Our target is a bacterial toxin of the RelE/ParE family, from a type II toxin-antitoxin system: MMKLRINSIVAEDLKKMKEYIAEDNEEMAVKTIQEIYARIENIQQLPYMGSELAKRVSFRTDYKYVICGNYVVLYKIGKEYVEIYRVVNRHQDITKIF

Our starting binder is a nanobody, numbered straight along its chain: QVQLQESGGGLVQAGGSLRLSCAASGGITRLNAMGWFRQAPGKEREFVAASLWLGGSTYYADSVRGRFTISRDNAKNTVYLEMNSLKPEDTAVYYCAADLLTIEGARNEEDYEFWGQGTQVTVSS

This is the structural model for those sequences.
Amino acid sequence: MMKLRINSIVAEDLKKMKEYIAEDNEEMAVKTIQEIYARIENIQQLPYMGSELAKRVSFRTDYKYVICGNYVVLYKIGKEYVEIYRVVNRHQDITKIF
Amino acid sequence: QVQLQESGGGLVQAGGSLRLSCAASGGITRLNAMGWFRQAPGKEREFVAASLWLGGSTYYADSVRGRFTISRDNAKNTVYLEMNSLKPEDTAVYYCAADLLTIEGARNEEDYEFWGQGTQVTVSS
């Protein structure tokens, strides 16, 4: 199992996501975060199963992604680490994140 | 509501060992940060140890490194603190703390939303 590294900006992404969902449903906000964490564990265990971002954008990139409900987990497979880069709304223009 | 329940505190002679447990309940199954703080009489509460679920990182205060070991049983949603080579200065109320969102660091009280009621550890000489 590869080592997991989580970019520090993900903490802010998750905080904003929790605050946004909790405006309508605090229980759903917590559940969504827990589902994101489960998906990150899956990425660590099977990092190559995610989709290639390069197939959805006009620039070269080695980032991968998985979809979790209304959110996308962006990550990259390195030599020793799987790095979780961002967790963002799936309807957001992903090209603007870079 | 997340509730944290500590157990395993008590009276022990210097050089002895104790194992603290903290079980989380209330419907949250993935509390990413779980850790321990302690407060001796007349002192500020201080960090002892923390464990992050994602990535598996652990952190220790310098005063306990090498003597205390933090571990987790994620299936039971429980964190443990194995305390060895106890000293009278380890006497304190030990608090379990947890947070859903903390993914790095986890050394400050502000990193934790949920707190237990505390369990007394007394180390006699």
């Amino acid at each position: 199992m590869m080592k997991l590294r989580i970019n520090s900006i993900v903490a802010e992404d998750l905080k904003k996501m929790k605050e946004y969902i909790a405006e309508d449903n605090e229980e759903m906000a917590v559940k969504t975060i827990q589902e994101i964490y489960a998906r990150i564990e899956n990425i660590q265990q099977l990092p190559y199963m995610g989709s290639e971002l390069a197939k959805r954008v006009s620039f070269r990139t080695d980032y991968k992604y998985v979809i979790c409900g209304n959110y996308v987990v962006l990550y990259k497979i390195g030599k020793e680490y799987v790095e979780i880069y961002r967790v963002v709304n799936r309807h957001q223009d992903i090209t603007k994140i870079f | 509501q997340v509730q944290l329940q500590e157990s395993g505190g008590g009276l022990v002679q210097a050089g002895g060992s104790l194992r603290l447990s903290c079980a989380a309940s209330g419907g949250i199954t993935r509390l990413n940060a779980m850790g321990w703080f302690r407060q001796a009489p007349g002192k500020e509460r201080e960090f002892v140890a923390a464990s992050l679920w994602l990535g598996g990182s652990t952190y220790y205060a310098d005063s306990v490194r090498g003597r205390f070991t933090i571990s987790r049983d994620n299936a039971k949603n429980t964190v443990y603190l194995e305390m060895n080579s106890l000293k009278p200065e380890d006497t304190a109320v030990y608090y379990c703390a947890a947070d859903l969102l903390t993914i790095e660091g986890a050394r400050n009280e502000e990193d934790y939303e949920f707190w237990g009621q505390g369990t007394q550890v007394t180390v006699s000489s």

Every structure and binding outcome here is a computed prediction, with no experiment behind it.

The site is mostly helical. One stretch of the target runs from Ser8 to Lys18, another from Val30 to Glu41, and its Leu4 and Ile6 join them from a strand. Much of this surface is hydrophobic, with the target's Gln34, Tyr37 and Glu41 offering polar partners. The nanobody's CDR1 loop lies along the second stretch, CDR2 spans from the strand to target Glu41, and CDR3 reaches across both stretches. We compare each variant with the best design so far, which I'll call the template.

We begin with I103L, E104G and E113D, all in CDR3. Ile103 rests on the target's Ile6, Val10 and Ala11, Glu104 meets its Ser8, and Glu113 has no lasting contact. Swapping in these three is predicted to leave the nanobody about as good a binder, so the template stays. Leu103 adds target Tyr37, Gly104 gives up target Ser8, and Asp113 remains off the interface. A gain and a loss may be cancelling.

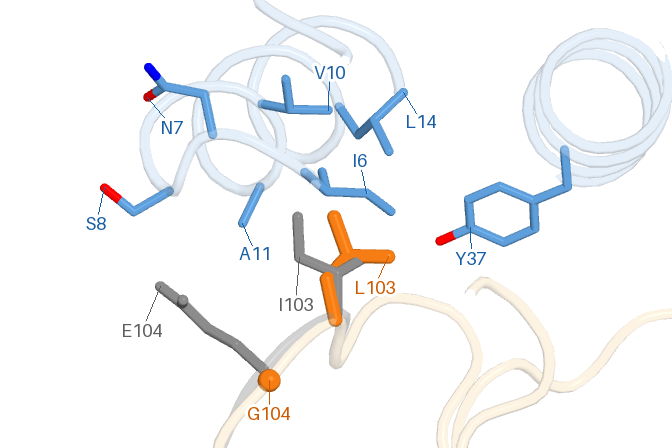
I103L and E104G near target Ile6, Ser8, Val10, Ala11 and Tyr37, with old side chains gray, new ones orange and target residues blue. Here and below, any dashes link polar atoms that lie close in one sampled model; the text counts only contacts that most of the models share.

Next is L101F. Leu101, in CDR3, sits among the target's Leu14, Lys15, Lys18 and Ile33. Predicted binding strength for this variant is far lower than for the template. The nanobody no longer settles into a reliable position, perhaps because the space between the helices takes a branched leucine more easily than a rigid ring.

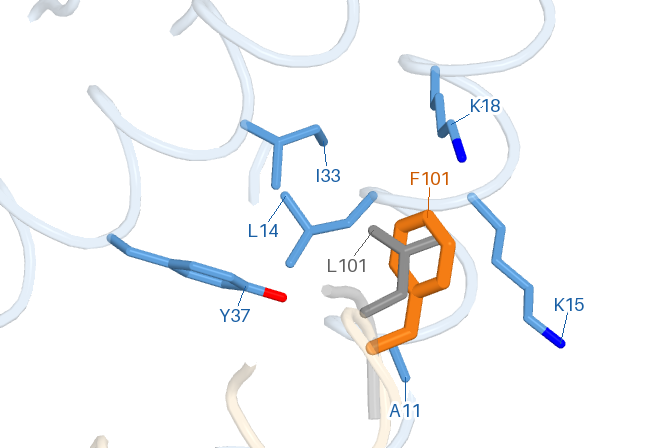
L101F among target Leu14, Lys15, Lys18 and Ile33.

Now we pair R30D with I103L. Arg30, in CDR1, lies against the target's Gln34, Tyr37 and Ala38 and forms a salt bridge with its Glu41, while Ile103 covers the patch around target Val10. Owing to these mutations, the modelled complex weakens sharply, and no dependable arrangement emerges. Since I103L was tolerated earlier, I suspect the aspartate, which offers little packing surface and brings a negative charge toward a glutamate.

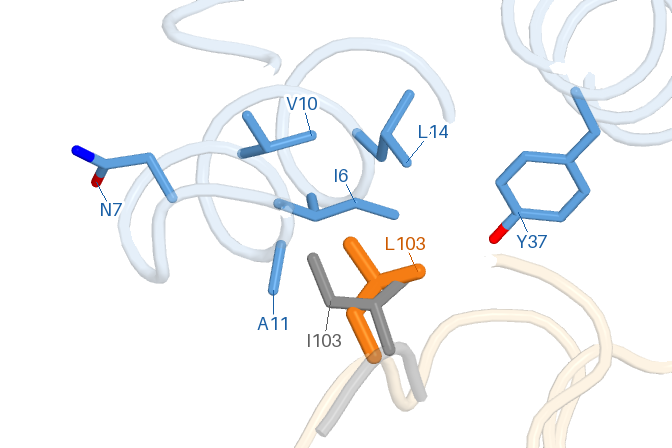
I103L beside target Ile6, Val10, Ala11 and Tyr37.

What about N32W with I103Q? Asn32, in CDR1, touches target Tyr37, and Ile103 has the same nonpolar partners as before. Swapping in this pair is expected to make a weaker binder. The placement is too uncertain to read contacts from. Tryptophan may crowd the tyrosine, or glutamine's amide may suit a hydrophobic patch poorly.

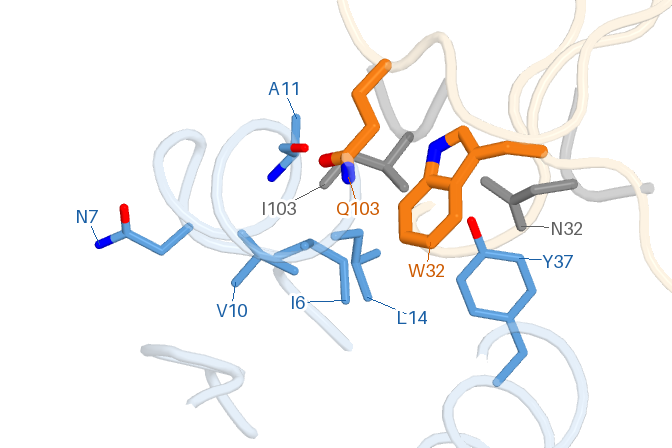
I103Q and N32W with target Ile6, Val10, Ala11 and Tyr37.

Our next variant combines I103L, A106P and E110K in CDR3. Of the old residues, only Ile103 steadily touches the target, at its Ile6, Val10 and Ala11. Computed binding strength comes out higher, and this becomes the template. Leu103 trades target Ile6 for target Tyr37, while Pro106 and Lys110 make no lasting contact. Leucine may fit better, but it brought no net gain in our first variant, so loop shape or charge could matter too.

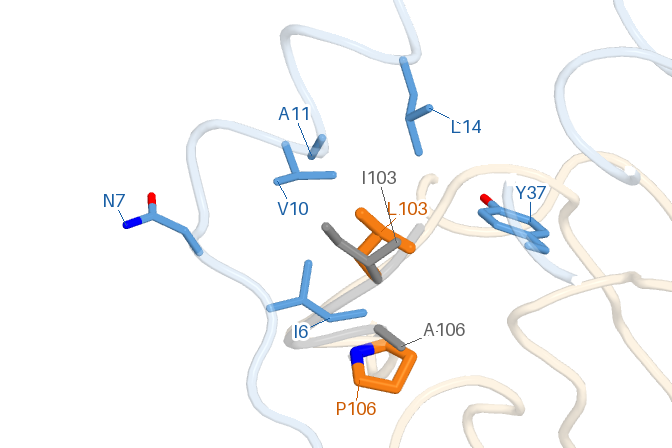
I103L and A106P with target Ile6, Val10, Ala11 and Tyr37.

From there we try L100Y. Leu100, in CDR3, leans on the target's Lys18, Val30 and Ile33, and its backbone hydrogen-bonds to target Tyr37. With this mutation, the predicted complex weakens. Tyr100 keeps the hydrogen bond but packs only against target Val30. CDR1 also rearranges, with Arg30 replacing Thr29 as the backbone partner of target Gln34. The ring probably cannot nestle where leucine does.

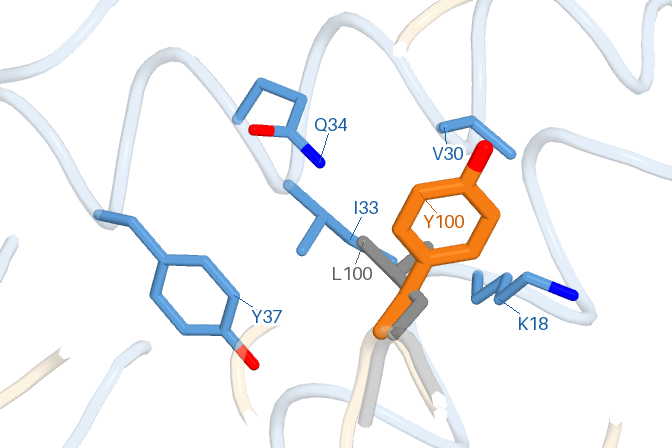
L100Y near target Lys18, Val30, Ile33 and Tyr37.

Consider N32K, L100F and L103M together. Asn32, Leu100 and Leu103 all contact target Tyr37, Leu100 through its backbone. Bringing in this trio is predicted to leave a much weaker binder, with no convincing way to sit on the target. Changing so many neighbours of one tyrosine may spoil the fit, though we can't single out a culprit.

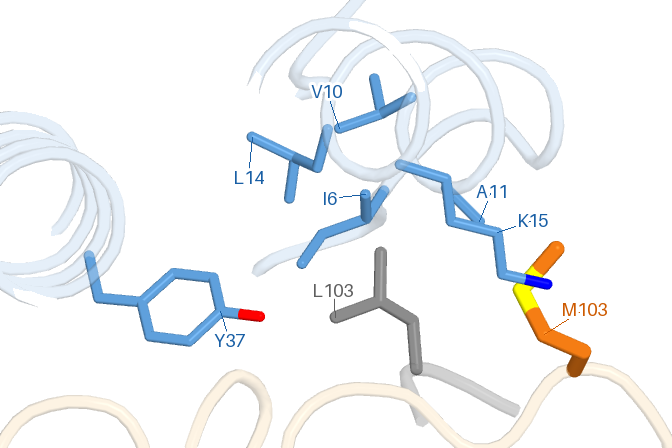
L103M, laid onto the template's pose, near target Val10, Ala11 and Tyr37.

Now come W53R, E104G and P106A. Trp53, in CDR2, packs against target Glu41 and hydrogen-bonds to it, Glu104 only grazes target Ser8, and Pro106 has no steady partner. Predicted binding strength is far higher than for the template, so we carry all three forward. Arg53 forms a salt bridge with target Glu41, and Gly104 and Ala106 have no regular contacts. Leu54 now also reaches that glutamate, and the Arg30 backbone bonds to target Gln34. The new charge pair is the likeliest explanation, although it isn't tested alone.

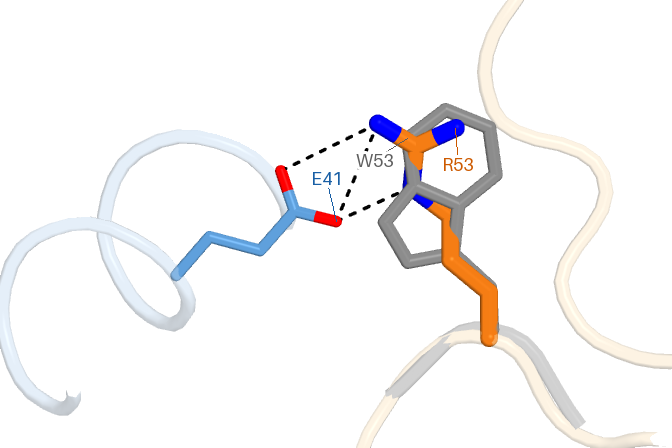
W53R beside target Glu41.

Then we have L103V by itself. Leu103 lies on the target's Val10, Ala11 and Tyr37. Owing to this mutation, the computed complex weakens. Val103 touches the target's Ile6, Ala11 and Tyr37 but loses its Val10. Being a carbon shorter, valine probably fills this hollow less completely.

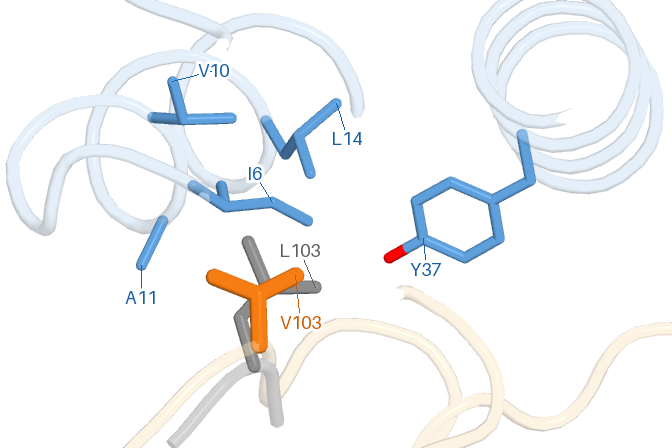
L103V among target Ile6, Val10, Ala11 and Tyr37.

Let's take L54V, G55L and L103F. In CDR2, Leu54 is surrounded by the target's Leu4, Ile6, Tyr37, Ile40 and Glu41, and Gly55 just brushes target Leu4. Leu103 meets the same tyrosine from CDR3. Swapping these in is expected to weaken binding greatly. No trustworthy structure results, so I can only suggest that valine leaves a gap while the two larger residues crowd their neighbours.

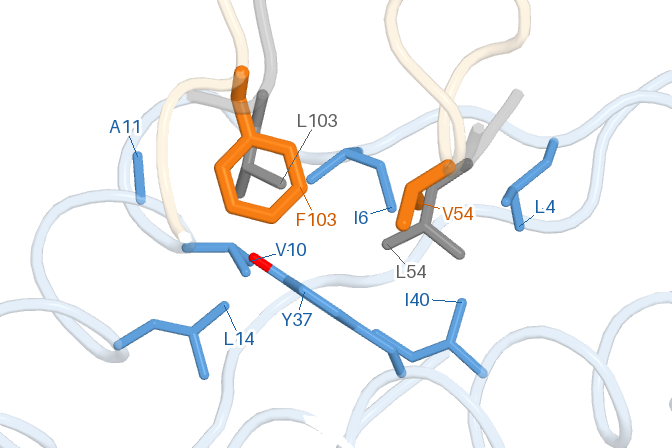
L103F and L54V with target Leu4, Ile6, Val10, Tyr37 and Ile40.

Another variant changes three leucines, through L54F, L101V and L103I. Leu54 occupies the pocket we just saw, Leu101 now rests on the target's Lys18 and Ile33, and Leu103 on its Val10, Ala11 and Tyr37. Modelled binding strength falls far below the template's, and the nanobody's position becomes uncertain. All the replacements are hydrophobic, which suggests that shape matters here as well as oiliness.

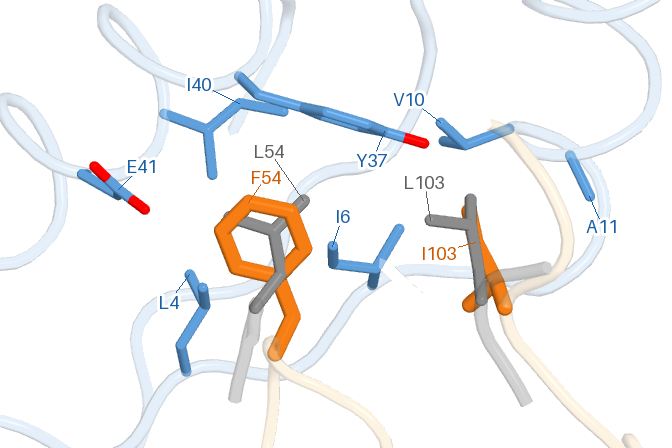
L54F and L103I with target Leu4, Ile6, Val10, Tyr37 and Ile40.

We turn to R53F with G55R. Arg53 holds the salt bridge to target Glu41, and Gly55 sits at the edge of target Leu4. With these mutations, the predicted complex weakens severely and has no well-defined geometry. Phenylalanine cannot pair with a carboxylate, and an arginine two positions along may simply lack room by the strand.

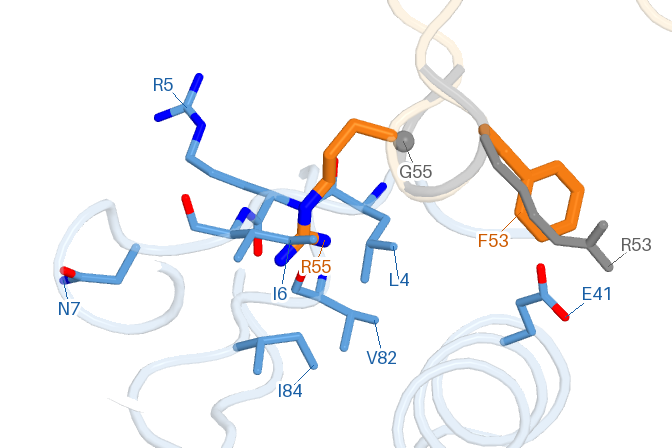
G55R and R53F, laid onto the template's pose, near target Leu4, Arg5, Ile6 and Glu41.

What happens with G55K alone, at that glycine skimming target Leu4? Swapping in lysine is predicted to make a far weaker binder. Lys55 does reach target Ile6, so the contacts don't explain the loss. The loop may need glycine's backbone freedom, or a charge may be unwelcome beside these nonpolar residues.

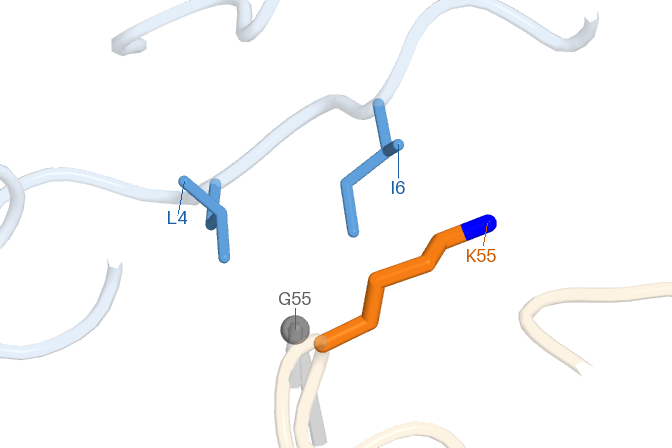
G55K beside target Leu4 and Ile6.

Back in CDR1 we try I28R, where Ile28 packs against target Val30. Computed binding strength is much lower than for the template. Arg28 only grazes target Gln34, Thr29 loses its hydrogen bonds to that glutamine, and Arg30 comes off target Tyr37. The isoleucine seems to be a hydrophobic anchor that positions the rest of the loop.

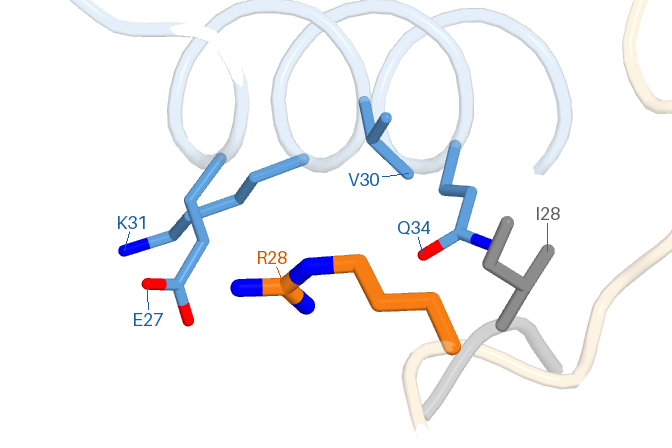
I28R near target Glu27, Val30, Lys31 and Gln34.

Now L100F appears on its own. Leu100 touches the target's Val30 and Ile33, with its backbone bonded to target Tyr37. Owing to this mutation, the modelled complex weakens greatly. Phe100 lies on the target's Val30 and Gln34, and the backbone bond passes to Leu101. Meanwhile Ile28 loses target Val30, and Thr29 and Arg30 lose contacts with target Gln34. As with tyrosine, a ring here appears to disturb CDR1.

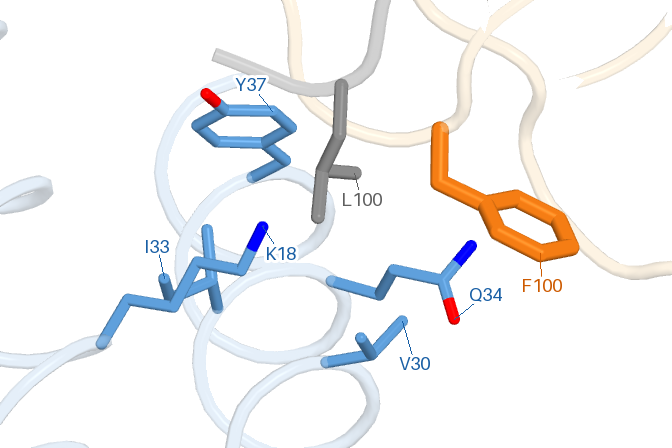
L100F near target Val30, Ile33, Gln34 and Tyr37.

Next comes L54K, at the leucine enclosed by the target's Leu4, Ile6, Tyr37, Ile40 and Glu41. Putting lysine there is expected to leave a much weaker binder. We get no credible bound arrangement. Even with a glutamate nearby, burying a charge in this largely hydrophobic pocket is probably too costly.

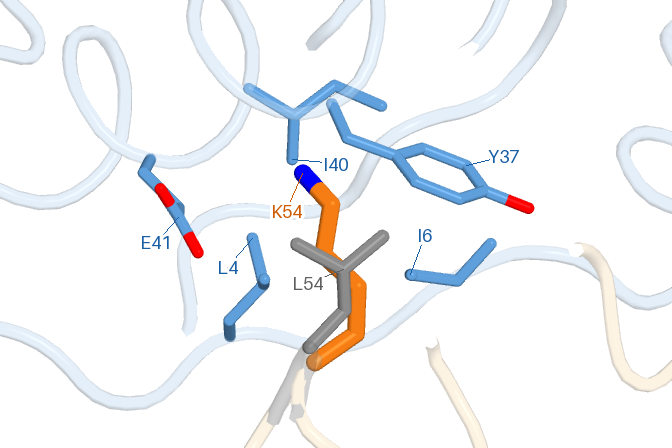
L54K, laid onto the template's pose, among target Leu4, Ile6, Tyr37, Ile40 and Glu41.

Here are G27S and G104E. Gly27, in CDR1, makes glancing contact with target Gln34, and Gly104 has no steady partner. Predicted binding strength is higher than for the template, and we keep both mutations. Ser27 still only brushes that glutamine, and the restored Glu104 just reaches target Ser8. Such faint contacts don't account for the gain, though replacing glycines might steady the loops.

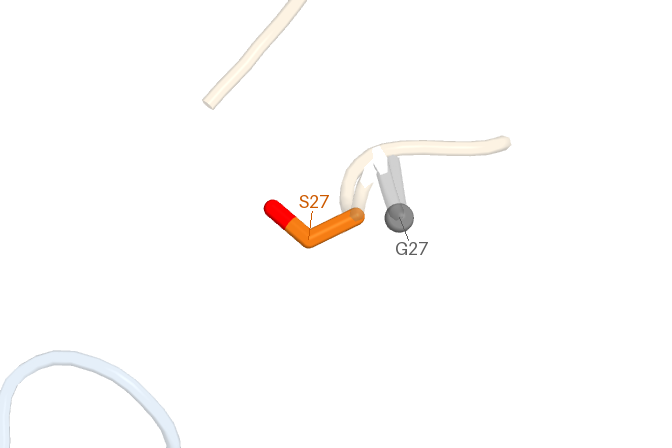
G27S, with no target residue close enough to be drawn.

We move to I28F, T29V and N32V, all in CDR1. Ile28 sits on target Val30, Thr29 hydrogen-bonds to target Gln34, and Asn32 meets target Tyr37. With this set, the computed complex weakens sharply. Phe28 finds no stable contact and Val29 loses the hydrogen bonds, though Val32 stays on the tyrosine. Arg30 stops packing against the target's Gln34 and Tyr37, and Leu54 leaves its Ile40. New contacts form elsewhere, including a Leu100 backbone bond to target Gln34, but apparently cannot make up for a dislodged CDR1.

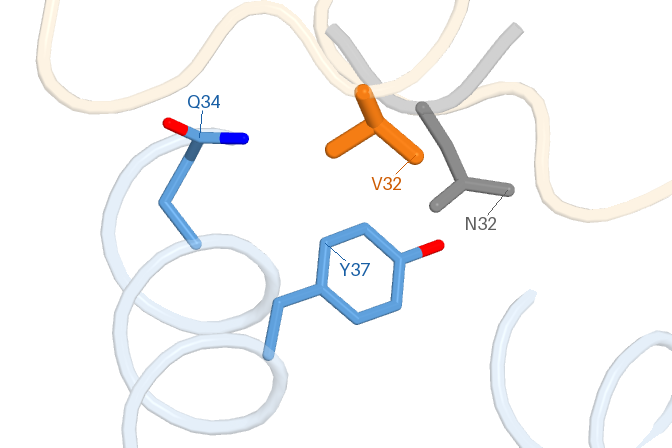
N32V beside target Gln34 and Tyr37.

Now consider R30F. Arg30 packs along the target's Gln34, Tyr37 and Ala38, bonds to that glutamine through its backbone, and forms a salt bridge with target Glu41. Swapping in phenylalanine is predicted to make a stronger binder, which becomes the template. Phe30 keeps the backbone bond and lies against the target's Gln34, Tyr37 and Glu41. Its flat ring may cover the helix better, and the salt bridge may be dispensable because Arg53 already pairs with that glutamate.

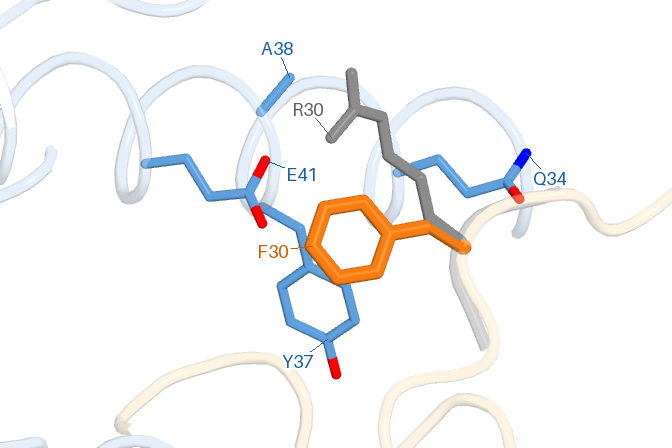
R30F near target Gln34, Tyr37, Ala38 and Glu41.

That gives us our best design overall: QVQLQESGGGLVQAGGSLRLSCAASGSITFLNAMGWFRQAPGKEREFVAASLRLGGSTYYADSVRGRFTISRDNAKNTVYLEMNSLKPEDTAVYYCAADLLTLEGARNEKDYEFWGQGTQVTVSS

It carries G27S, R30F, W53R, I103L and E110K. It is predicted to bind far better than the starting nanobody, with a confidently modelled interface. Of these mutations, only R30F was tested alone.

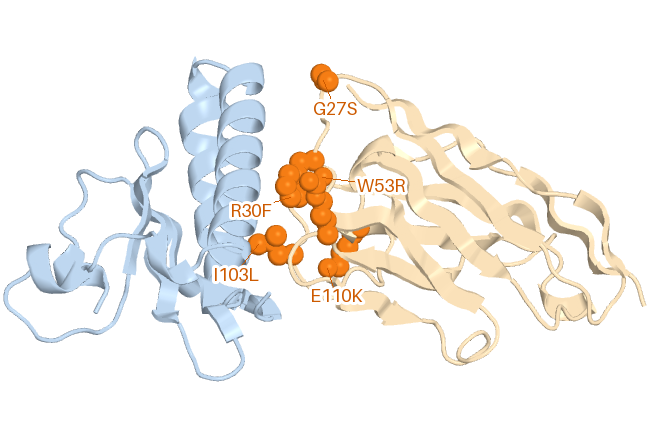
The whole final complex, with the target pale blue, the binder pale orange and side chains that differ from the start as orange spheres.

So what does this target want? The predictions favor closely fitted hydrophobic side chains around its Tyr37. On the binder, that means leucine at 54 between strand and helix, leucines at 100 and 101 against target Ile33, and leucine at 103 over the target's Val10 and Ala11. In CDR1 they favor Ile28 as an anchor, Phe30 and the small Asn32 against the tyrosine, and backbone hydrogen bonds from Thr29 and Phe30 to target Gln34. In CDR2 they favor arginine at 53, facing target Glu41, and glycine at 55.

Judged by single mutations, the predictions argue against aromatic rings at binder positions 100 and 101, a shorter side chain at 103, and long, positively charged residues at 28, 54 and 55. They favor a charge where it has a partner, and elsewhere a nonpolar shape that matches the space available.